Engineer: The target is a bacterial head-tail adaptor protein, with this sequence: MALAAGTLRETVLIEQQQETRNALGETTVAWVPFATRRASVESISYQEQERRKQIGGTGTFVVRCRFVDGITGKMRVKWSSRSDRLLYIASVVERGHRDEHELTCDEKAT
The starting binder is a nanobody: QVQLVESGGGSVQAGGSLRLSCAASGKIDDFDFMGWFRQAPGKEREGVAALNVILGSTYYADSVKGRFTVSLDNAKNTVYLQMNSLKPEDTALYYCAAVARYVYDPLSPSLMDYWGQGTQVTVSA

The predicted pose of the binder on its target:
Amino acid sequence: MALAAGTLRETVLIEQQQETRNALGETTVAWVPFATRRASVESISYQEQERRKQIGGTGTFVVRCRFVDGITGKMRVKWSSRSDRLLYIASVVERGHRDEHELTCDEKAT
Amino acid sequence: QVQLVESGGGSVQAGGSLRLSCAASGKIDDFDFMGWFRQAPGKEREGVAALNVILGSTYYADSVKGRFTVSLDNAKNTVYLQMNSLKPEDTALYYCAAVARYVYDPLSPSLMDYWGQGTQVTVSA
């Protein structure tokens, strides 16, 4: 298994929610860019999904990228190199000291 | 702890060319944007050219469009500024800068987090 060579082949846009209030005082939410990254995106098998107890959507993905300061589980990954598919972050794990993130994500059905 | 080191500055006559280089000590794809900024004596620092190092999109100040080209060499972890058709008004201290988040205006100096020490470019009439 090559650790870094060719593994970060995908392009992703990490998006965060931004709340605003409209003229009626209602809170509205828009997705705005947070960071762009090269990433690996791998689907998780059905058995692994059951082990991690991932629920909802059409599948579960692991996204790996270089460190992104301030990333949270309330964000989503737009898979720009694959038809802008949307992967919603369920967990964020930092690997090493400010080296990498491992994001467990769910893709929701349309 | 990222360091940006510029090189390639110098003196040239009007109409000449120079190529600036900016080497990053860390991985260049840890940033969203990298770019070139300049400050002439008595003037505010201004954006010259920038690129999204992941997406490849480029941004230029109007004053340099068609004359300057920003480019990236991922293998060398280096961003370049090719400056052609240089004018005396291009004389300035040129800085490399970067930011590790998405910004709406990558030519805005106030939005950059990391700065090099600068390299002098002097264009004589």
Where do they meet?

Analyst: Mainly along the target strand from P33 to R38, with R66 nearby. Numbering runs sequentially along each chain, without an antibody scheme. Every structure and effect here comes from computer prediction, not measurement.

In the binder's CDR1, D30 forms a salt bridge with target R66, and D32 forms one with R37 while hydrogen bonding to T36. From CDR2, N52, I54 and L55 gather around T36. In CDR3, Y102 lies against target P33, F34 and T36. Each round is compared with the reference, the best design so far.

Engineer: If D29T, D32W and Y102H were made, would binding suffer?

Analyst: Yes, predicted binding would suffer badly. The variant has no reliable placement on the target. D29 only grazes R37 and R38, but bulky tryptophan removes the charge facing R37, and histidine puts a smaller, more polar ring beside P33 and F34. The mutations come together, so none can be singled out.

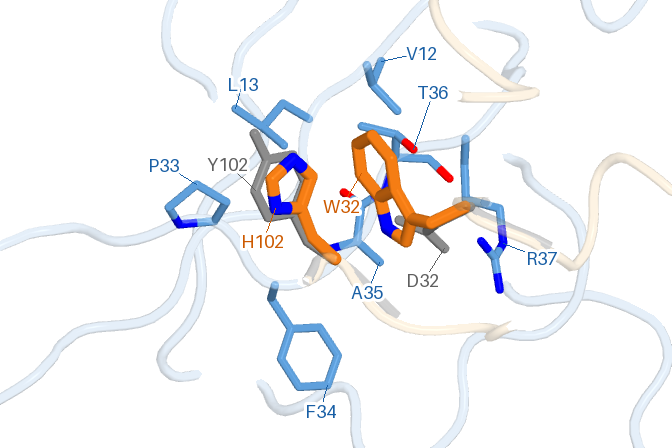
Y102H and D32W, laid onto the earlier pose near target P33 to R37, with old side chains gray, new ones orange and target residues blue. Here and below, any dashes link polar atoms that lie close in one sampled model; the description keeps to bonds found in a majority of the models.

Engineer: If you tried Y102F alone, what would you anticipate?

Analyst: Essentially no change in predicted binding. Phenylalanine loses the touch on target T36 but still covers P33 and F34 and keeps the backbone-to-backbone hydrogen bond with F34. The hydroxyl seems dispensable. The reference keeps tyrosine.

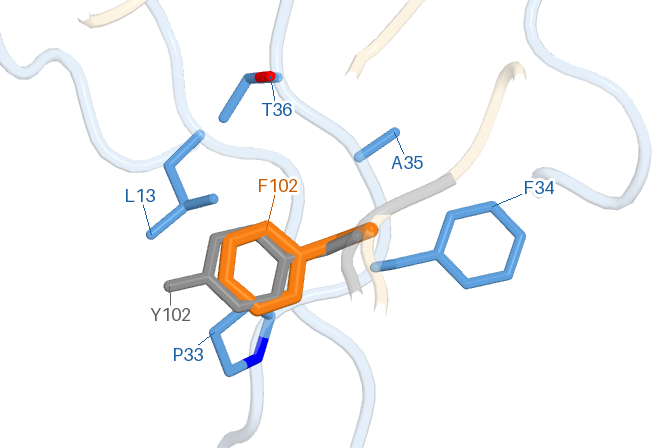
Y102F beside target P33, F34 and T36.

Engineer: Could A100R, in CDR3, cost the binder some grip?

Analyst: No, the modelled grip stays as before. Arginine, like alanine, only brushes target R37. Elsewhere, binder Y104 gains contact with P33 while D30 loses its salt bridge to R66, changes that may offset each other. The mutation isn't kept.

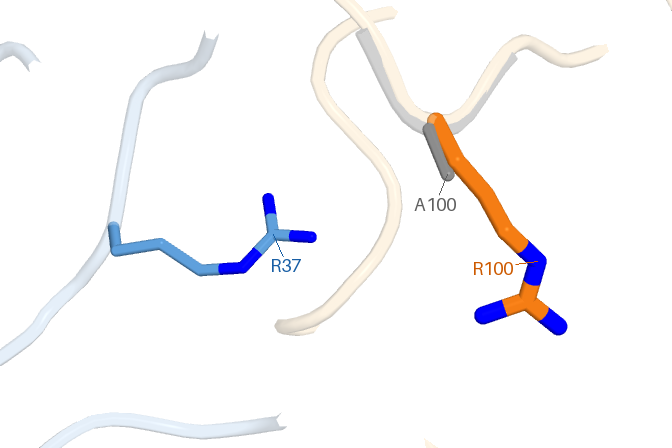
A100R near target R37.

Engineer: Would binding suffer with K27F, L55M and Y104W?

Analyst: No, it is predicted to improve, and this becomes the reference. In CDR1, K27 hardly reaches target R66, whereas phenylalanine rests against it, and aromatic rings suit arginine's flat guanidinium group. Flexible M55 keeps the T36 contact and extends to T11 and L13. Position 104 has no lasting target contact either way. The added packing plausibly helps, though no mutation is isolated.

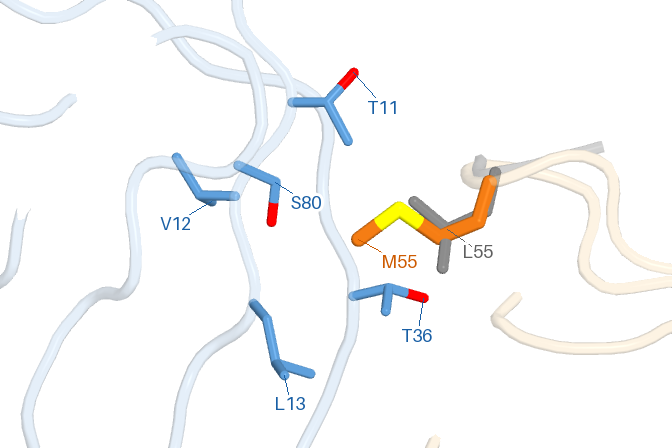
L55M among target T11, L13 and T36.

Engineer: What would you anticipate from D29G, D32E and Y102F?

Analyst: A steep predicted decline, with no dependable binding arrangement. Y102F is harmless alone in the starting design, so suspicion falls on CDR1. Glutamate keeps the charge but may be too long to reproduce D32's hydrogen bonds with target T36, and glycine may loosen the loop.

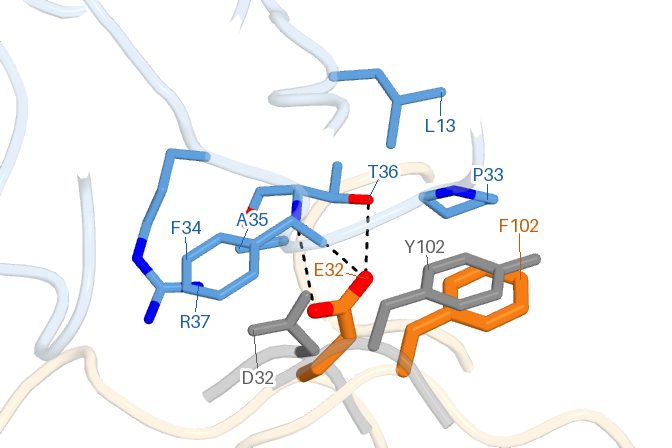
D32E and Y102F along target P33 to R37.

Engineer: Could D29Y, D32M and A100E weaken the grip?

Analyst: Yes, the modelled grip loosens sharply, and the binder has no clear position. Methionine can replace neither D32's hydrogen bonds to target T36 nor its salt bridge to R37. The other two mutations alter residues that only skim the target, but they could contribute.

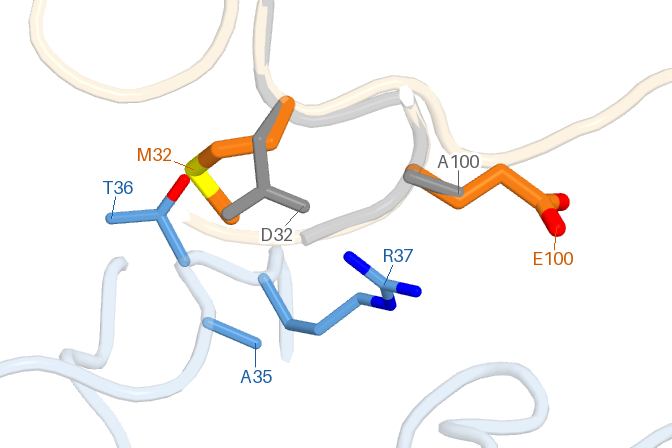
D32M and A100E, laid onto the earlier pose near target A35, T36 and R37.

Engineer: If D32Y, I54V and Y102F were made, would binding suffer?

Analyst: Yes, heavily, according to the prediction, which yields no trustworthy complex. Tyrosine puts a large ring where a short acid fits against the target strand. Valine also shortens I54, which spans target T36, R37 and R38. Either could matter.

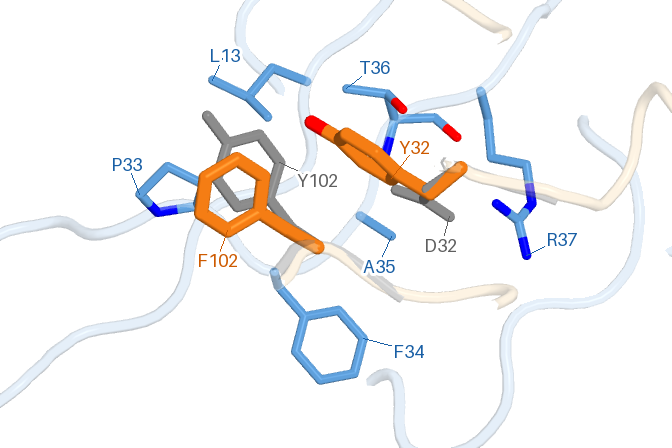
Y102F and D32Y, laid onto the earlier pose along target P33 to R37.

Engineer: What outcome would you anticipate for Y102I alone?

Analyst: A large predicted decline. This single mutation leaves the binder without a credible fit. Since phenylalanine is tolerated here, being hydrophobic is apparently not enough. A flat ring probably covers target P33 and F34 in a way that branched isoleucine cannot, perhaps also supporting the backbone hydrogen bond.

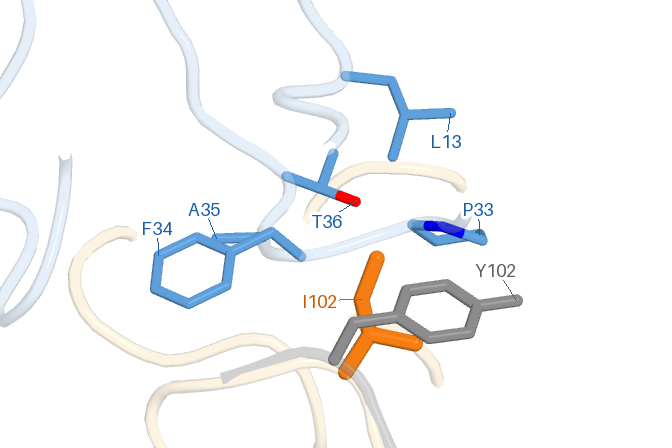
Y102I beside target P33, F34 and T36.

Engineer: Could L111S, also in CDR3, cost any grip?

Analyst: No, the predicted grip is about the same. Neither leucine nor serine has a persistent target contact here, which fits the lack of effect. The reference stays as it is.

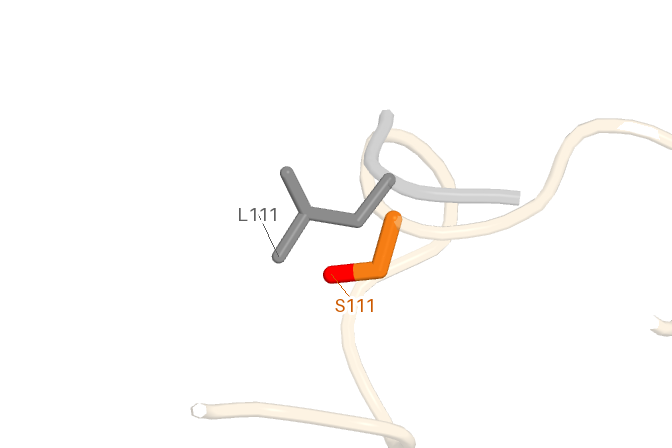
L111S, with no target residue close enough to be drawn.

Engineer: Would binding suffer with F27W, D32S and Y102F?

Analyst: No, it is expected to hold steady, so the mutations aren't kept. Tryptophan still leans on target R66, and F102 still covers P33 and F34. Serine gives up the R37 salt bridge and the packing at position 32, yet keeps the hydrogen bonds to T36, including its backbone. Binder R101 also gains contact with F34. A short hydrogen-bonding side chain can apparently serve at 32 without a charge, though the other changes may compensate.

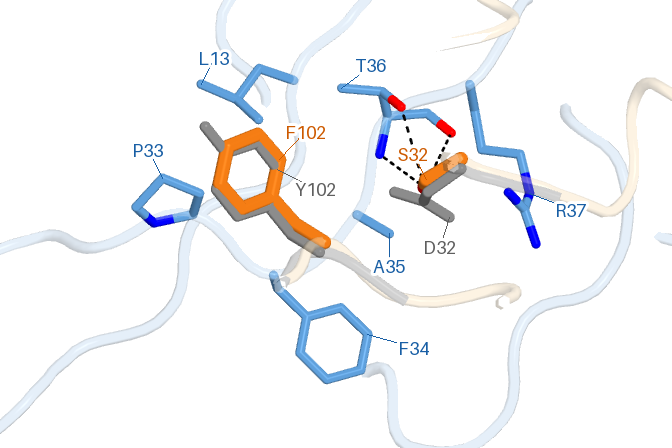
Y102F and D32S along target P33 to R37.

Engineer: If you tried N52H, what would you anticipate?

Analyst: An improvement in predicted binding, making this the new reference. Asparagine hydrogen bonds to target T36, whereas histidine sets its ring against that residue. Meanwhile, binder D32 loses a hydrogen bond to T36, keeping the one to its backbone, and M55 loses contact with T11. The ring may fit better, but the contacts don't clearly explain the gain.

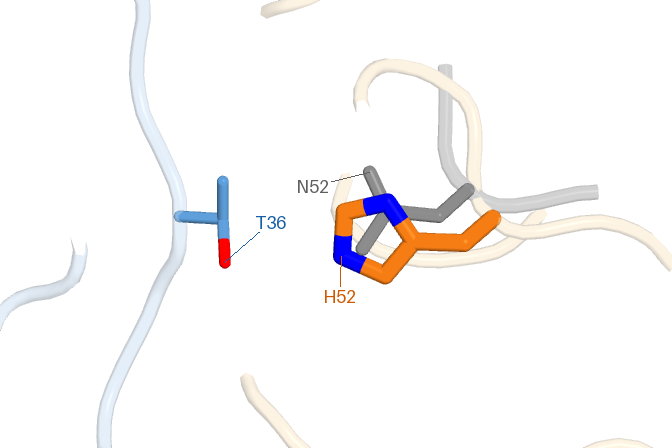
N52H next to target T36.

Engineer: Could D32A, I54V and R101Y loosen the grip?

Analyst: Yes, the predicted grip is far weaker, with no well-defined complex. Alanine is small, like serine, but its side chain cannot hydrogen bond to target T36, and it has no charge for R37. Valine trims I54, and tyrosine replaces an arginine that just brushes F34. Their separate effects are unknown.

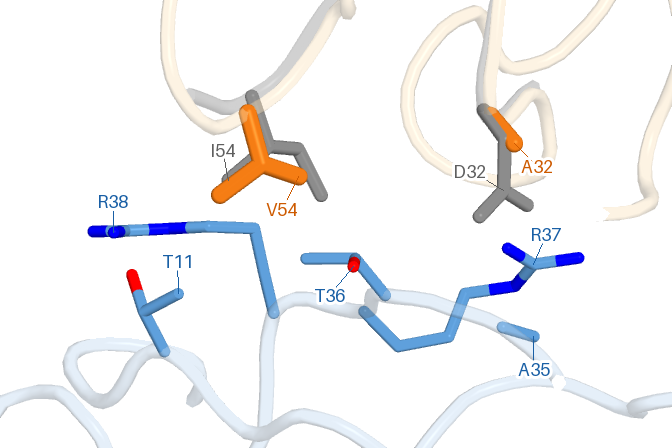
I54V and D32A, laid onto the earlier pose near target A35 to R38.

Engineer: If only D32N were made, would binding suffer?

Analyst: Yes, predicted binding would suffer. Asparagine keeps the hydrogen bond to the target's T36 backbone and sits against A35 and T36, but the R37 salt bridge disappears. With size nearly unchanged, this suggests the charge contributes. It can't be an absolute requirement, since the serine variant manages without it amid different neighbours.

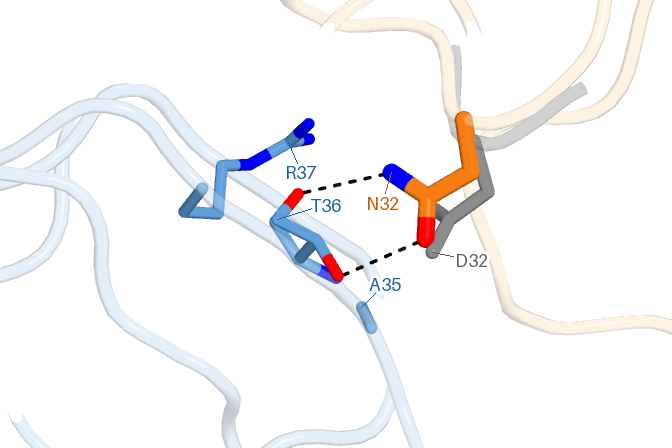
D32N beside target A35, T36 and R37.

Engineer: What would you anticipate from D30E, D32N and H52Q?

Analyst: A severe predicted decline, beyond that of D32N alone, with no convincing placement. So at least one added mutation probably hurts too. D30 pairs with target R66 and makes a backbone hydrogen bond to R37, an arrangement that longer glutamate might disturb. Glutamine removes the ring against T36.

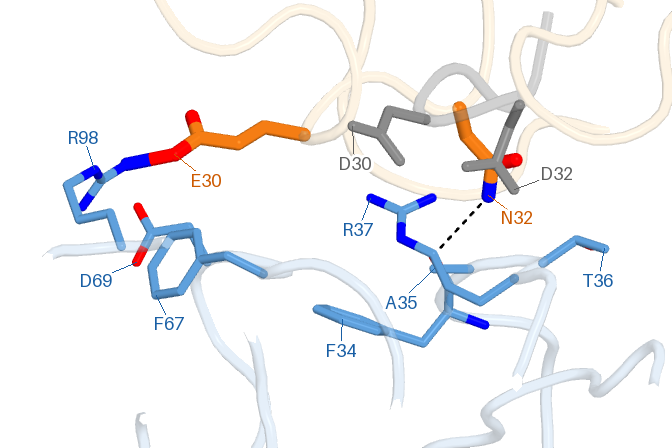
D32N and D30E near target F34 to R37 and D69.

Engineer: Could D29T, D32E and Y102R cost the binder some grip?

Analyst: Yes, a great deal in the prediction, and the binding position becomes uncertain. In this reference D29 forms a salt bridge with target R66, which threonine cannot make. Glutamate lengthens the acid facing R37, and arginine removes the aromatic ring over P33 and F34. Any of these could be responsible.

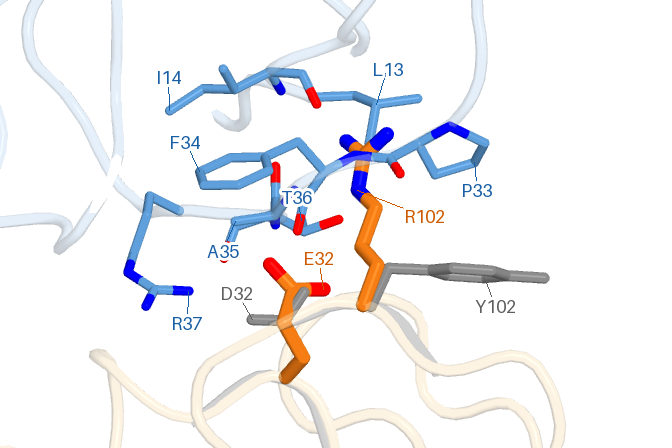
D32E and Y102R, laid onto the earlier pose along target P33 to R37.

Engineer: If F27R, A100R and R101L were made, would binding suffer?

Analyst: No, predicted binding would actually improve, and this becomes the reference. L101 settles against target F34, which arginine only grazes, a sensible hydrophobic match. Position 100 keeps its backbone hydrogen bond to R37. R27 still lies against R66, although it brings like charges close. The leucine is a plausible source of the gain, but it isn't tested alone.

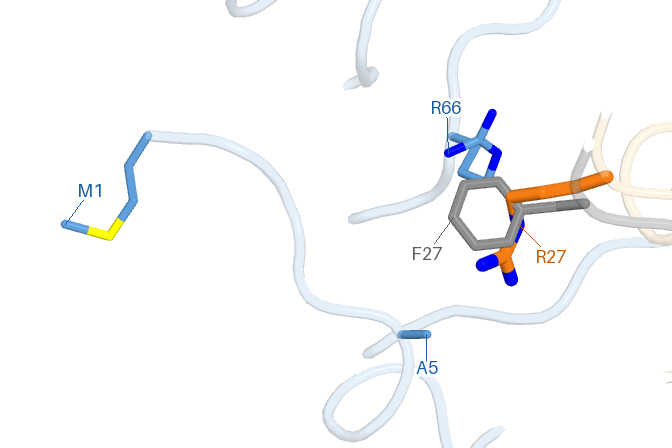
F27R near target M1, A5 and R66.

Engineer: Where does that leave the design?

Analyst: That variant is the best overall. Relative to the start it carries K27R, N52H, L55M, A100R, R101L and Y104W. Its predicted binding is far better, though confidence in the modelled interface is only moderate.
Its sequence is: QVQLVESGGGSVQAGGSLRLSCAASGRIDDFDFMGWFRQAPGKEREGVAALHVIMGSTYYADSVKGRFTVSLDNAKNTVYLQMNSLKPEDTALYYCAAVRLYVWDPLSPSLMDYWGQGTQVTVSA

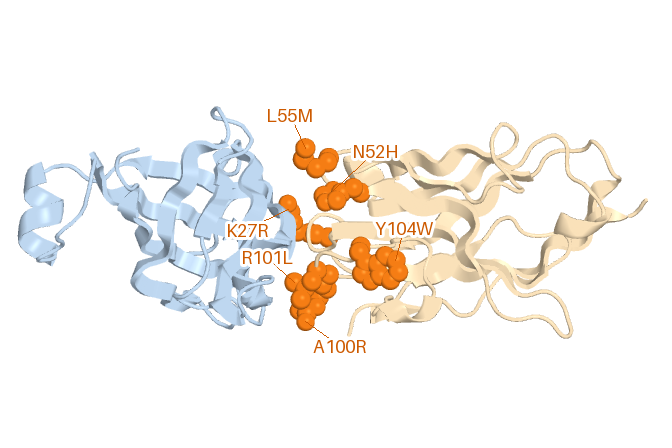
The whole final complex, with the target pale blue, the binder pale orange and side chains that differ from the start as orange spheres.

Engineer: So what does this target want from a binder?

Analyst: The predictions favor close coverage of its P33 to R38 strand and contact with R66. Binder position 102 needs an aromatic ring, tyrosine or phenylalanine, over P33 and F34, with its backbone bonded to F34. Leucine at 101 fits alongside. Position 32 does best short and able to hydrogen bond to the T36 backbone. Aspartate also pairs with R37, while serine is tolerated in one combination.

Around target T36, the favored set is histidine at binder position 52, isoleucine at 54 and methionine at 55, with only histidine's benefit isolated. Facing R66, the best design keeps D30, and position 27 accepts an aromatic ring or arginine.

The predictions argue against isoleucine at 102 and asparagine at 32. Longer, bulkier or nonpolar residues at 32 also look risky, although that evidence comes only from combined mutations.